User: What is the target, and where is the site?

Model: It is a HEAT repeat domain-containing protein from Actinomadura, possibly just one domain of it. The site is mostly helical, mixing leucines and aromatic rings with acidic side chains.

User: Here is the target: MREHADAYAGELIGEFAAEADDGLRCLLLELIAEARAPEALGVFRDQLESPDESLRFWAVRGLEMLDSREAEQVLERAREDGWIA

And the starting nanobody: EVQLLESGGGLVQAGDSLRLSCAASGRTFGTFLSGWFRQAPGKEREFVAAITVIPGITYYADSVKGRFTISRDNAKNTVYLQMNSLKPEDTAIYYCAARDLRYSIRSGGLLGMDYWGQGTQVTVSS

The two are predicted to dock like this:
């Protein structure tokens, strides 16, 4: 069945926000990145400063996969601030 | 369709190891997110471990990290959960689950898992 892609991504984003287990958070963030949902931009931005290496990795990959001007600006700011290379 | 069959559960003592297997029939795991969940009596089903298709990244719940290892043998169409240093709190029914990662269908289940096995009991005595 064809569904709204943003509804699916919205559910994943909600689960990520509510989840305390870092292992599951990393998996959720990968799934969110694969969904390529523009509404996830804030989630990725917030995780660029995470102490967890896997969360940082998927934050960067998620922003790259969105491939939008907004996402690129977030990446550029993070590079200037020294969070990523 | 895919059918998942877990095996390898049993009664062990704290500190022991146990290996669970999940064999898939019908289709290969090559396009599926695969994982293990567990449910103790009176509790909600919880995430244990998962392995992605490509590049095969593994994820673990905080409570099992360092003790459990998920792996996949694509030739045997089987996913494994190696459980070391077992504790009484690991006692649960363990379920294998899988999701087709093509993104065309919303599932609504845990992590969007489409397929579930019947479960295998693991009991860890002190």
């Amino acid at each position: 069945m064809r569904e709204h892609a943003d509804a699916y991504a919205g559910e994943l984003i909600g689960e990520f926000a509510a989840e305390a287990d870092d292992g599951l958070r990393c998996l959720l963030l990968e799934l969110i990145a694969e969904a390529r949902a523009p509404e996830a931009l804030g989630v990725f931005r917030d995780q660029l400063e995470s102490p967890d290496e896997s969360l940082r990795f998927w934050a960067v990959r998620g922003l790259e996969m969105l491939d939008s001007r907004e996402a690129e600006q977030v990446l550029e700011r993070a590079r200037e601030d020294g969070w990523i290379a | 369709e895919v059918q998942l069959l877990e095996s390898g559960g049993g009664l062990v003592q704290a500190g022991d190891s146990l290996r669970l297997s999940c064999a898939a029939s019908g289709r290969t795991f090559g396009t599926f997110l695969s994982g293990w969940f567990r449910q103790a009596p009176g509790k909600e089903r919880e995430f244990v471990a998962a392995i992605t298709v490509i590049p095969g990244i593994t994820y673990y719940a905080d409570s099992v990290k360092g003790r459990f290892t998920i792996s996949r043998d694509n030739a045997k169409n089987t996913v494994y959960l190696q459980m070391n240093s077992l504790k009484p709190e690991d006692t649960a029914i363990y379920y294998c689950a899988a999701r087709d990662l093509r993104y065309s269908i919303r599932s609504g289940g845990l992590l969007g898992m489409d397929y579930w096995g019947q479960g295998t009991q693991v009991t860890v005595s002190s």

How should I read your answers?

Model: All structures and outcomes are computed, not measured. Numbering runs sequentially along each chain, without an antibody scheme. Each mutant is compared with the template, the best design so far.

User: What does Pro55Glu/Ile57Phe/Ile105Gly do?

Model: The model makes it more likely to bind, so it becomes the template. In CDR2, Ile57 only grazes the target's Trp58, whereas the new ring rests against the target's Phe57 and Trp58. Glu55 has no lasting contact, and Gly105 in CDR3 just brushes the target's Tyr8. Aromatic packing plausibly helps, but no mutation is isolated.

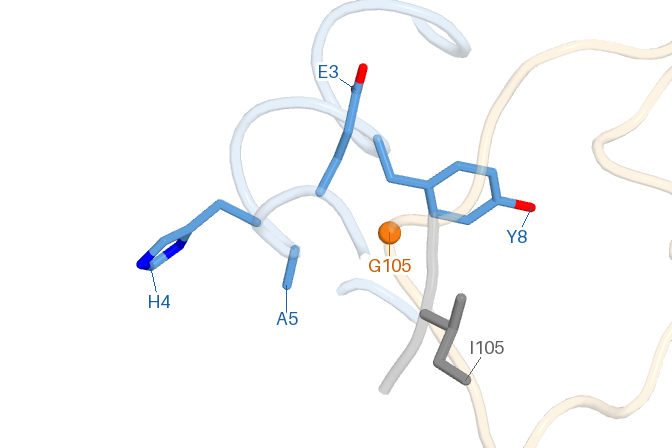
Ile105Gly near the target's His4 and Tyr8, with the old side chain gray, the new residue orange and target residues blue. Only one of the repeated predictions is pictured each time, with dashes for its possible hydrogen bonds; the text follows the consensus of the predictions, so the two can differ.

User: And Leu33Met/Tyr59Arg/Gly105His?

Model: This mutant is far less likely to bind, by the model, and has no reliable pose. In the template, CDR1's Leu33 touches the target's Leu31, while CDR2's Tyr59 lies against the target's Cys26 and Leu27 and hydrogen-bonds to its Glu30 and Trp58. Arginine may fit that partly nonpolar spot poorly.

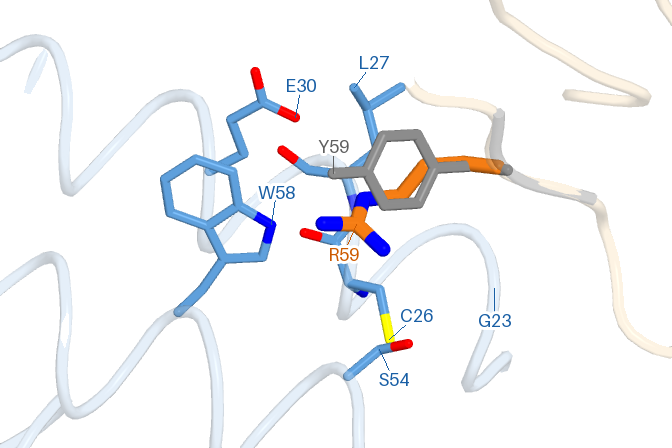
Tyr59Arg beside the target's Cys26, Leu27, Glu30 and Trp58.

User: What about Tyr59Phe/Arg99Phe?

Model: By the model, binding becomes much less likely, with no dependable pose. Phe59 keeps the ring but lacks the hydrogen-bonding hydroxyl, and Phe99 cannot reproduce the hydrogen bond from CDR3's Arg99 to the target's Tyr8. Either loss could matter.

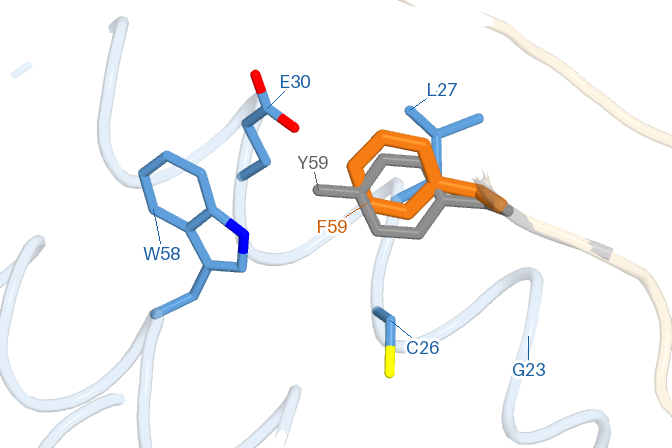
Tyr59Phe near the target's Glu30 and Trp58.

User: How does Arg102Tyr/Ser107Arg/Leu111His fare?

Model: It is predicted to be less likely to bind, and its placement is uncertain. Of these CDR3 residues, only Leu111 has substantial contacts, with the target's Leu24, Leu27 and Leu28. Polar histidine may suit those leucines less well.

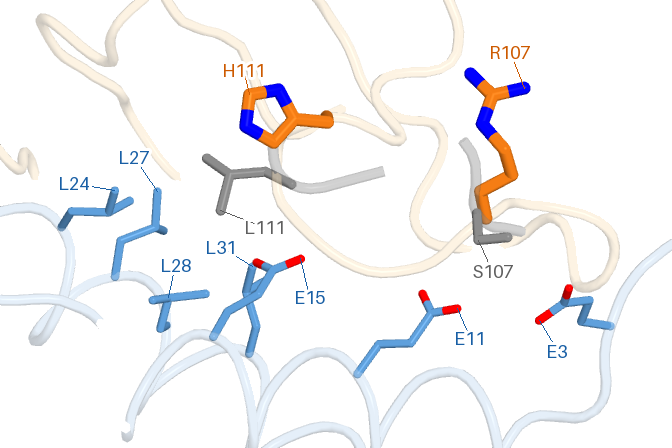
Leu111His and Ser107Arg with the target's Glu11, Leu24, Leu27 and Leu28.

User: Phe32Thr/Thr52Asn?

Model: Binding is more likely, by the model, and both mutations carry forward. CDR1 position 32 has no persistent contact either way. In CDR2, Thr52 simply leans on the target's Glu30, while asparagine's amide adds a hydrogen bond, a plausible source of the gain. The binder's Arg99 also gains a salt bridge to the target's Glu34, and its Leu33 moves from the target's Leu31 to Leu27.

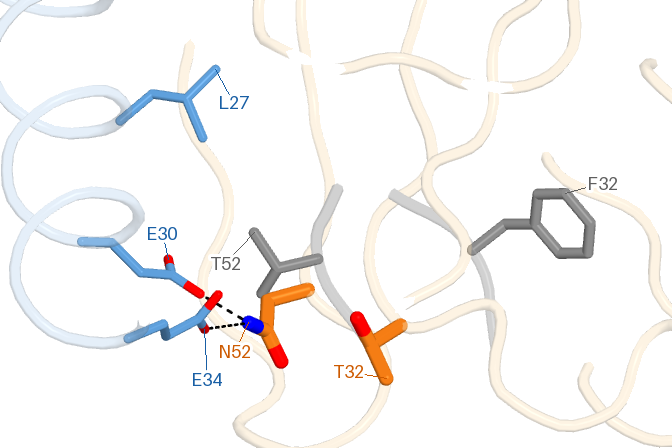
Thr52Asn and Phe32Thr with the target's Leu27, Glu30 and Glu34.

User: What happens with Leu33Ala/Phe57Tyr/Arg99Lys?

Model: The model rates it much less likely to bind and cannot place it confidently. Alanine shortens the binder's reach toward the target's Leu27, and tyrosine adds a hydroxyl at the aromatic contact. Lysine keeps the charge but may not reproduce Arg99's bonds to the target's Tyr8 and Glu34. Their effects cannot be separated.

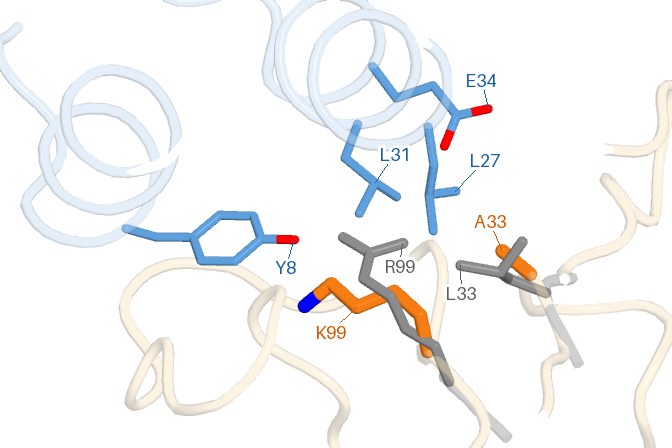
Arg99Lys and Leu33Ala with the target's Tyr8, Leu27, Leu31 and Glu34.

User: And Tyr59Arg/Arg102Met?

Model: The predicted chance of binding falls sharply, and no clear pose emerges. The binder's Arg102 has no regular contact to lose, so suspicion falls on removing Tyr59. A positive charge near the target's Glu30 seems no substitute for that residue's packing and hydrogen bonds.

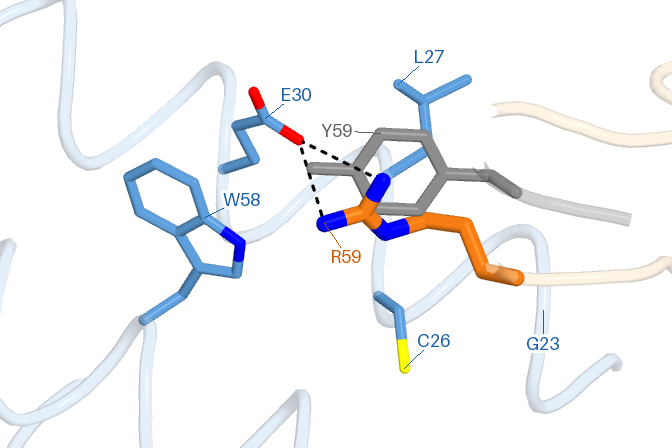
Tyr59Arg among the target's Cys26, Glu30 and Trp58.

User: What about Tyr59Val/Gly105Arg?

Model: It is far less likely to bind, the model says, with the pose unresolved. Valine is nonpolar but short, and cannot supply Tyr59's hydrogen bonds. Arginine also adds bulk where Gly105 has no stable contact.

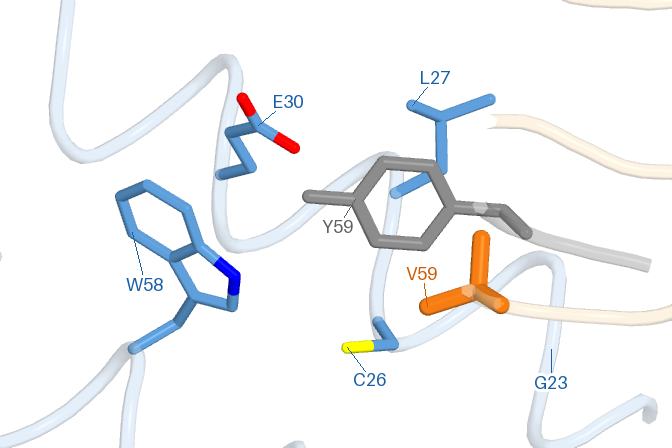
Tyr59Val near the target's Cys26 and Leu27.

User: Leu33Asp/Tyr59Arg/Ser104Lys?

Model: Modelled binding is much less likely, again without a trustworthy pose. Besides losing Tyr59, the binder puts a negative charge where Leu33 meets the target's Leu27, probably unwelcome on this acidic surface. Its Ser104 has only a glancing contact with the target's Tyr8.

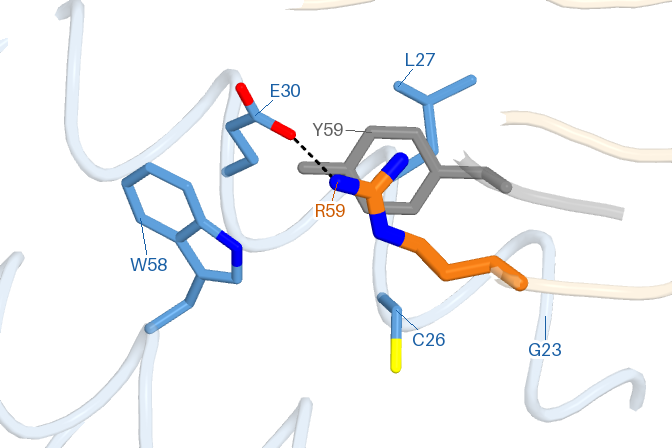
Tyr59Arg with the target's Leu27, Glu30 and Trp58.

User: What does Leu101Ile do?

Model: It is far more likely to bind, by the model, and becomes the template. In CDR3, Leu101 has no consistent contact, whereas isoleucine sits against the target's Glu34. The binder's Phe47 and Glu55 also gain contacts with the target's Gly23 and Trp58, respectively, while its Leu111 loosens from the target's leucines. This mutation earns the credit alone, perhaps because branching nearer the backbone reseats the loop.

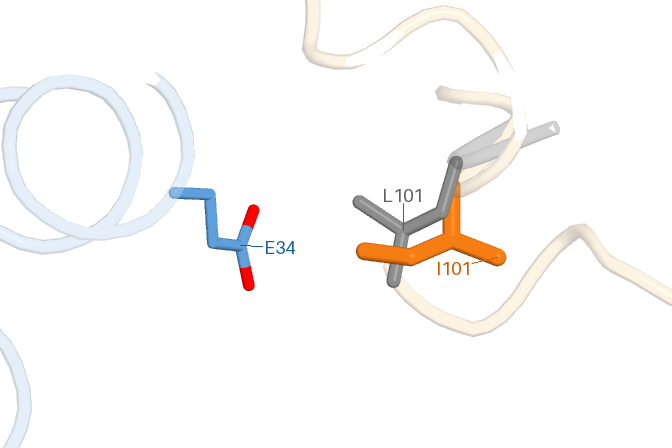
Leu101Ile beside the target's Glu34.

User: How about Asn52Arg/Glu55Trp/Phe57Gly?

Model: The model finds binding far less likely. Arg52 forms salt bridges with the target's Glu30 and Glu34, but Trp55 and Gly57 lose the template's contacts around the target's Phe57 and Trp58. The binder shifts, and its Tyr59 no longer hydrogen-bonds to that tryptophan. The new charge pairs apparently cannot offset the lost fit.

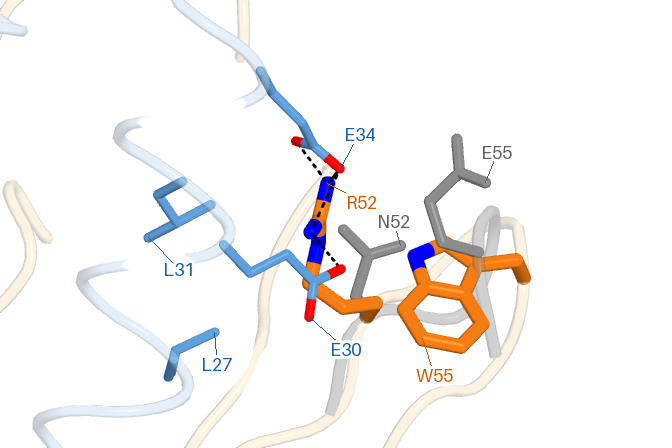
Asn52Arg and Glu55Trp with the target's Glu30 and Glu34.

User: And Asn52Val?

Model: Binding is less likely in the prediction. Valine still touches the target's Glu30 but cannot hydrogen-bond to it. The binder's Leu33 loses contacts, and its Glu55 ends up near the like-charged target residues Glu30 and Glu34. This suggests the asparagine's bond helps position the binder.

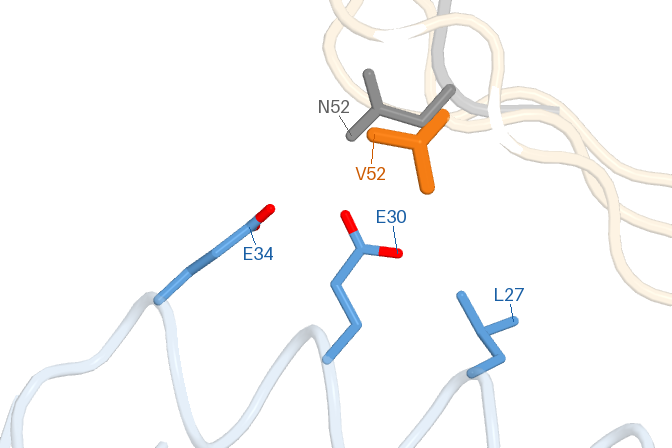
Asn52Val near the target's Leu27, Glu30 and Glu34.

User: Tyr59Asp/Leu111Phe?

Model: By the model, this pair is much less likely to bind. Asp59 keeps contact with the target's Cys26 and hydrogen-bonds to its Ser54, but loses both of tyrosine's hydrogen bonds and brings negative charge near the target's Glu30. Phe111 firms up a faint contact with the target's Leu24, seemingly too little compensation.

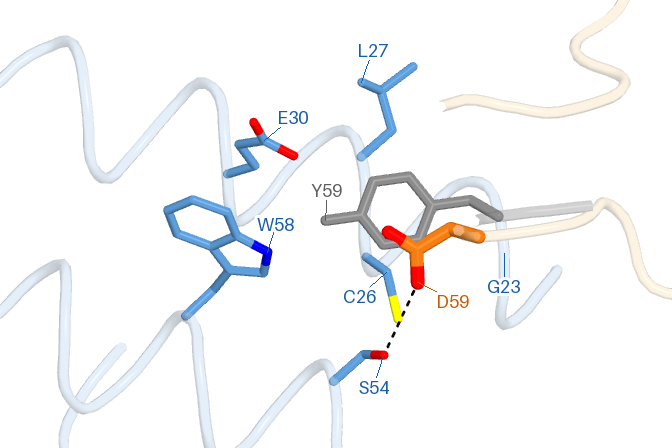
Tyr59Asp with the target's Cys26, Glu30 and Ser54.

User: What about Asn52Arg/Ile101Arg/Arg106Ser?

Model: Its modelled likelihood of binding drops steeply. Arg52 again pairs with the target's Glu30 and Glu34, and again the pose moves. Arg101 gives up isoleucine's contact with that Glu34. In CDR3, Ser106 loses arginine's packing on the target's Tyr8 and Ala35, and its hydrogen bond to that alanine's backbone. Any of these could contribute.

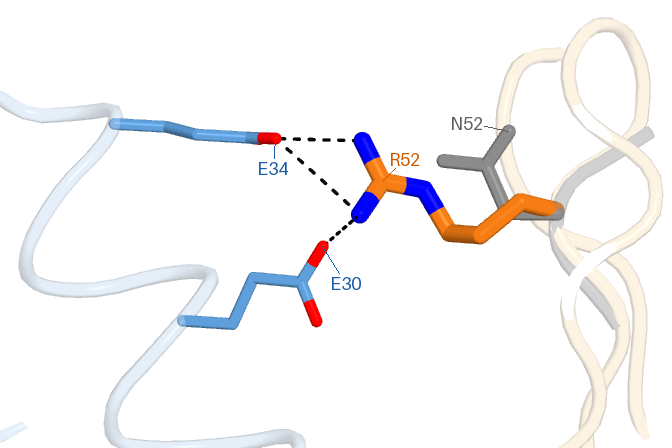
Asn52Arg beside the target's Glu30 and Glu34.

User: And Asn52Gly?

Model: The model judges it far less likely to bind. Glycine loses the hydrogen bond and nearly all contact with the target's Glu30. Since valine keeps the packing and suffers less, both bulk and hydrogen bonding seem to count, though glycine may also loosen the loop.

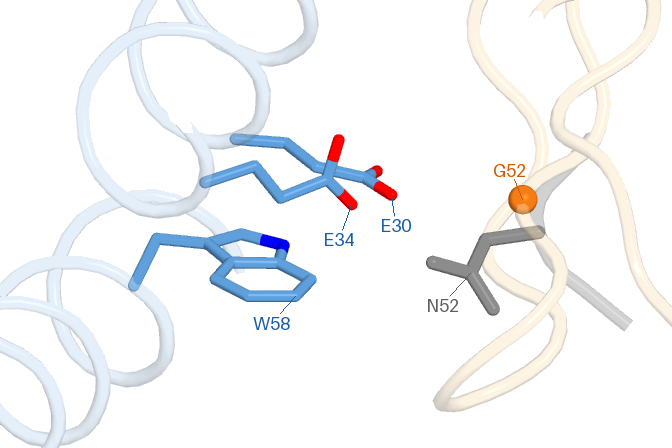
Asn52Gly near the target's Glu30, Glu34 and Trp58.

User: Tyr59Ile/Gly105Val?

Model: Predicted binding is much less likely, with no convincing pose. Isoleucine offers neither Tyr59's ring nor its hydroxyl, and valine might crowd the spot where Gly105 skims the target's Tyr8.

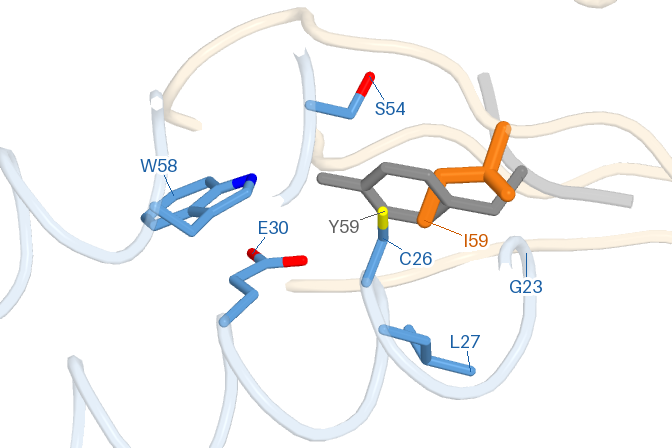
Tyr59Ile with the target's Cys26, Leu27, Glu30 and Trp58.

User: Which design is best overall?

Model: The one carrying Phe32Thr/Thr52Asn/Pro55Glu/Ile57Phe/Leu101Ile/Ile105Gly. By the model, it is far more likely to bind than the starting nanobody, and its predicted interface is confident.

Its sequence: EVQLLESGGGLVQAGDSLRLSCAASGRTFGTTLSGWFRQAPGKEREFVAAINVIEGFTYYADSVKGRFTISRDNAKNTVYLQMNSLKPEDTAIYYCAARDIRYSGRSGGLLGMDYWGQGTQVTVSS

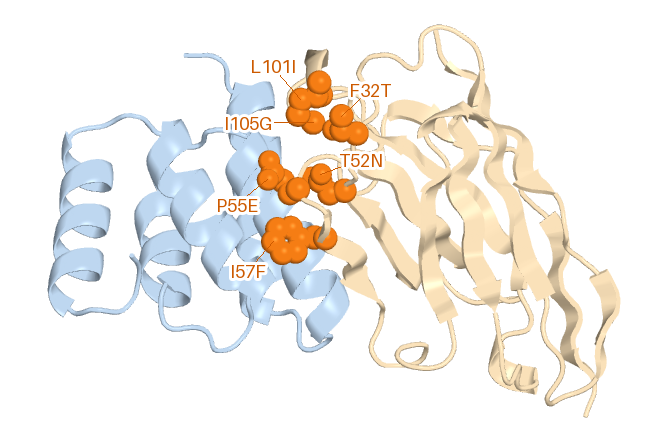
The final complex, with the target pale blue, the binder pale orange and side chains that differ from the start as orange spheres.

User: What does this target want from a binder?

Model: The predictions favor nonpolar packing combined with well-placed hydrogen bonds. The binder's Tyr59 supplies both, covering the target's Cys26 and Leu27 while bonding to its Glu30 and Trp58. Every mutant replacing it fares far worse, though none changes it alone. Single mutations support asparagine at binder position 52, bonding to the target's Glu30, and isoleucine at 101, against its Glu34.

Less directly, the predictions favor a ring at binder position 57 beside the target's Phe57, leucine at 33 against its Leu27, and arginines at 99 and 106 for its Glu34 and Ala35 backbone. The framework's Phe47 and Asp62 also contribute contacts, around the target's Leu24 and Asp21, but go untested.

Avoid stripping the side chain or hydrogen bond from binder position 52, putting negative charge near the target's Glu30, or trading close packing for extra arginines just because the site is acidic.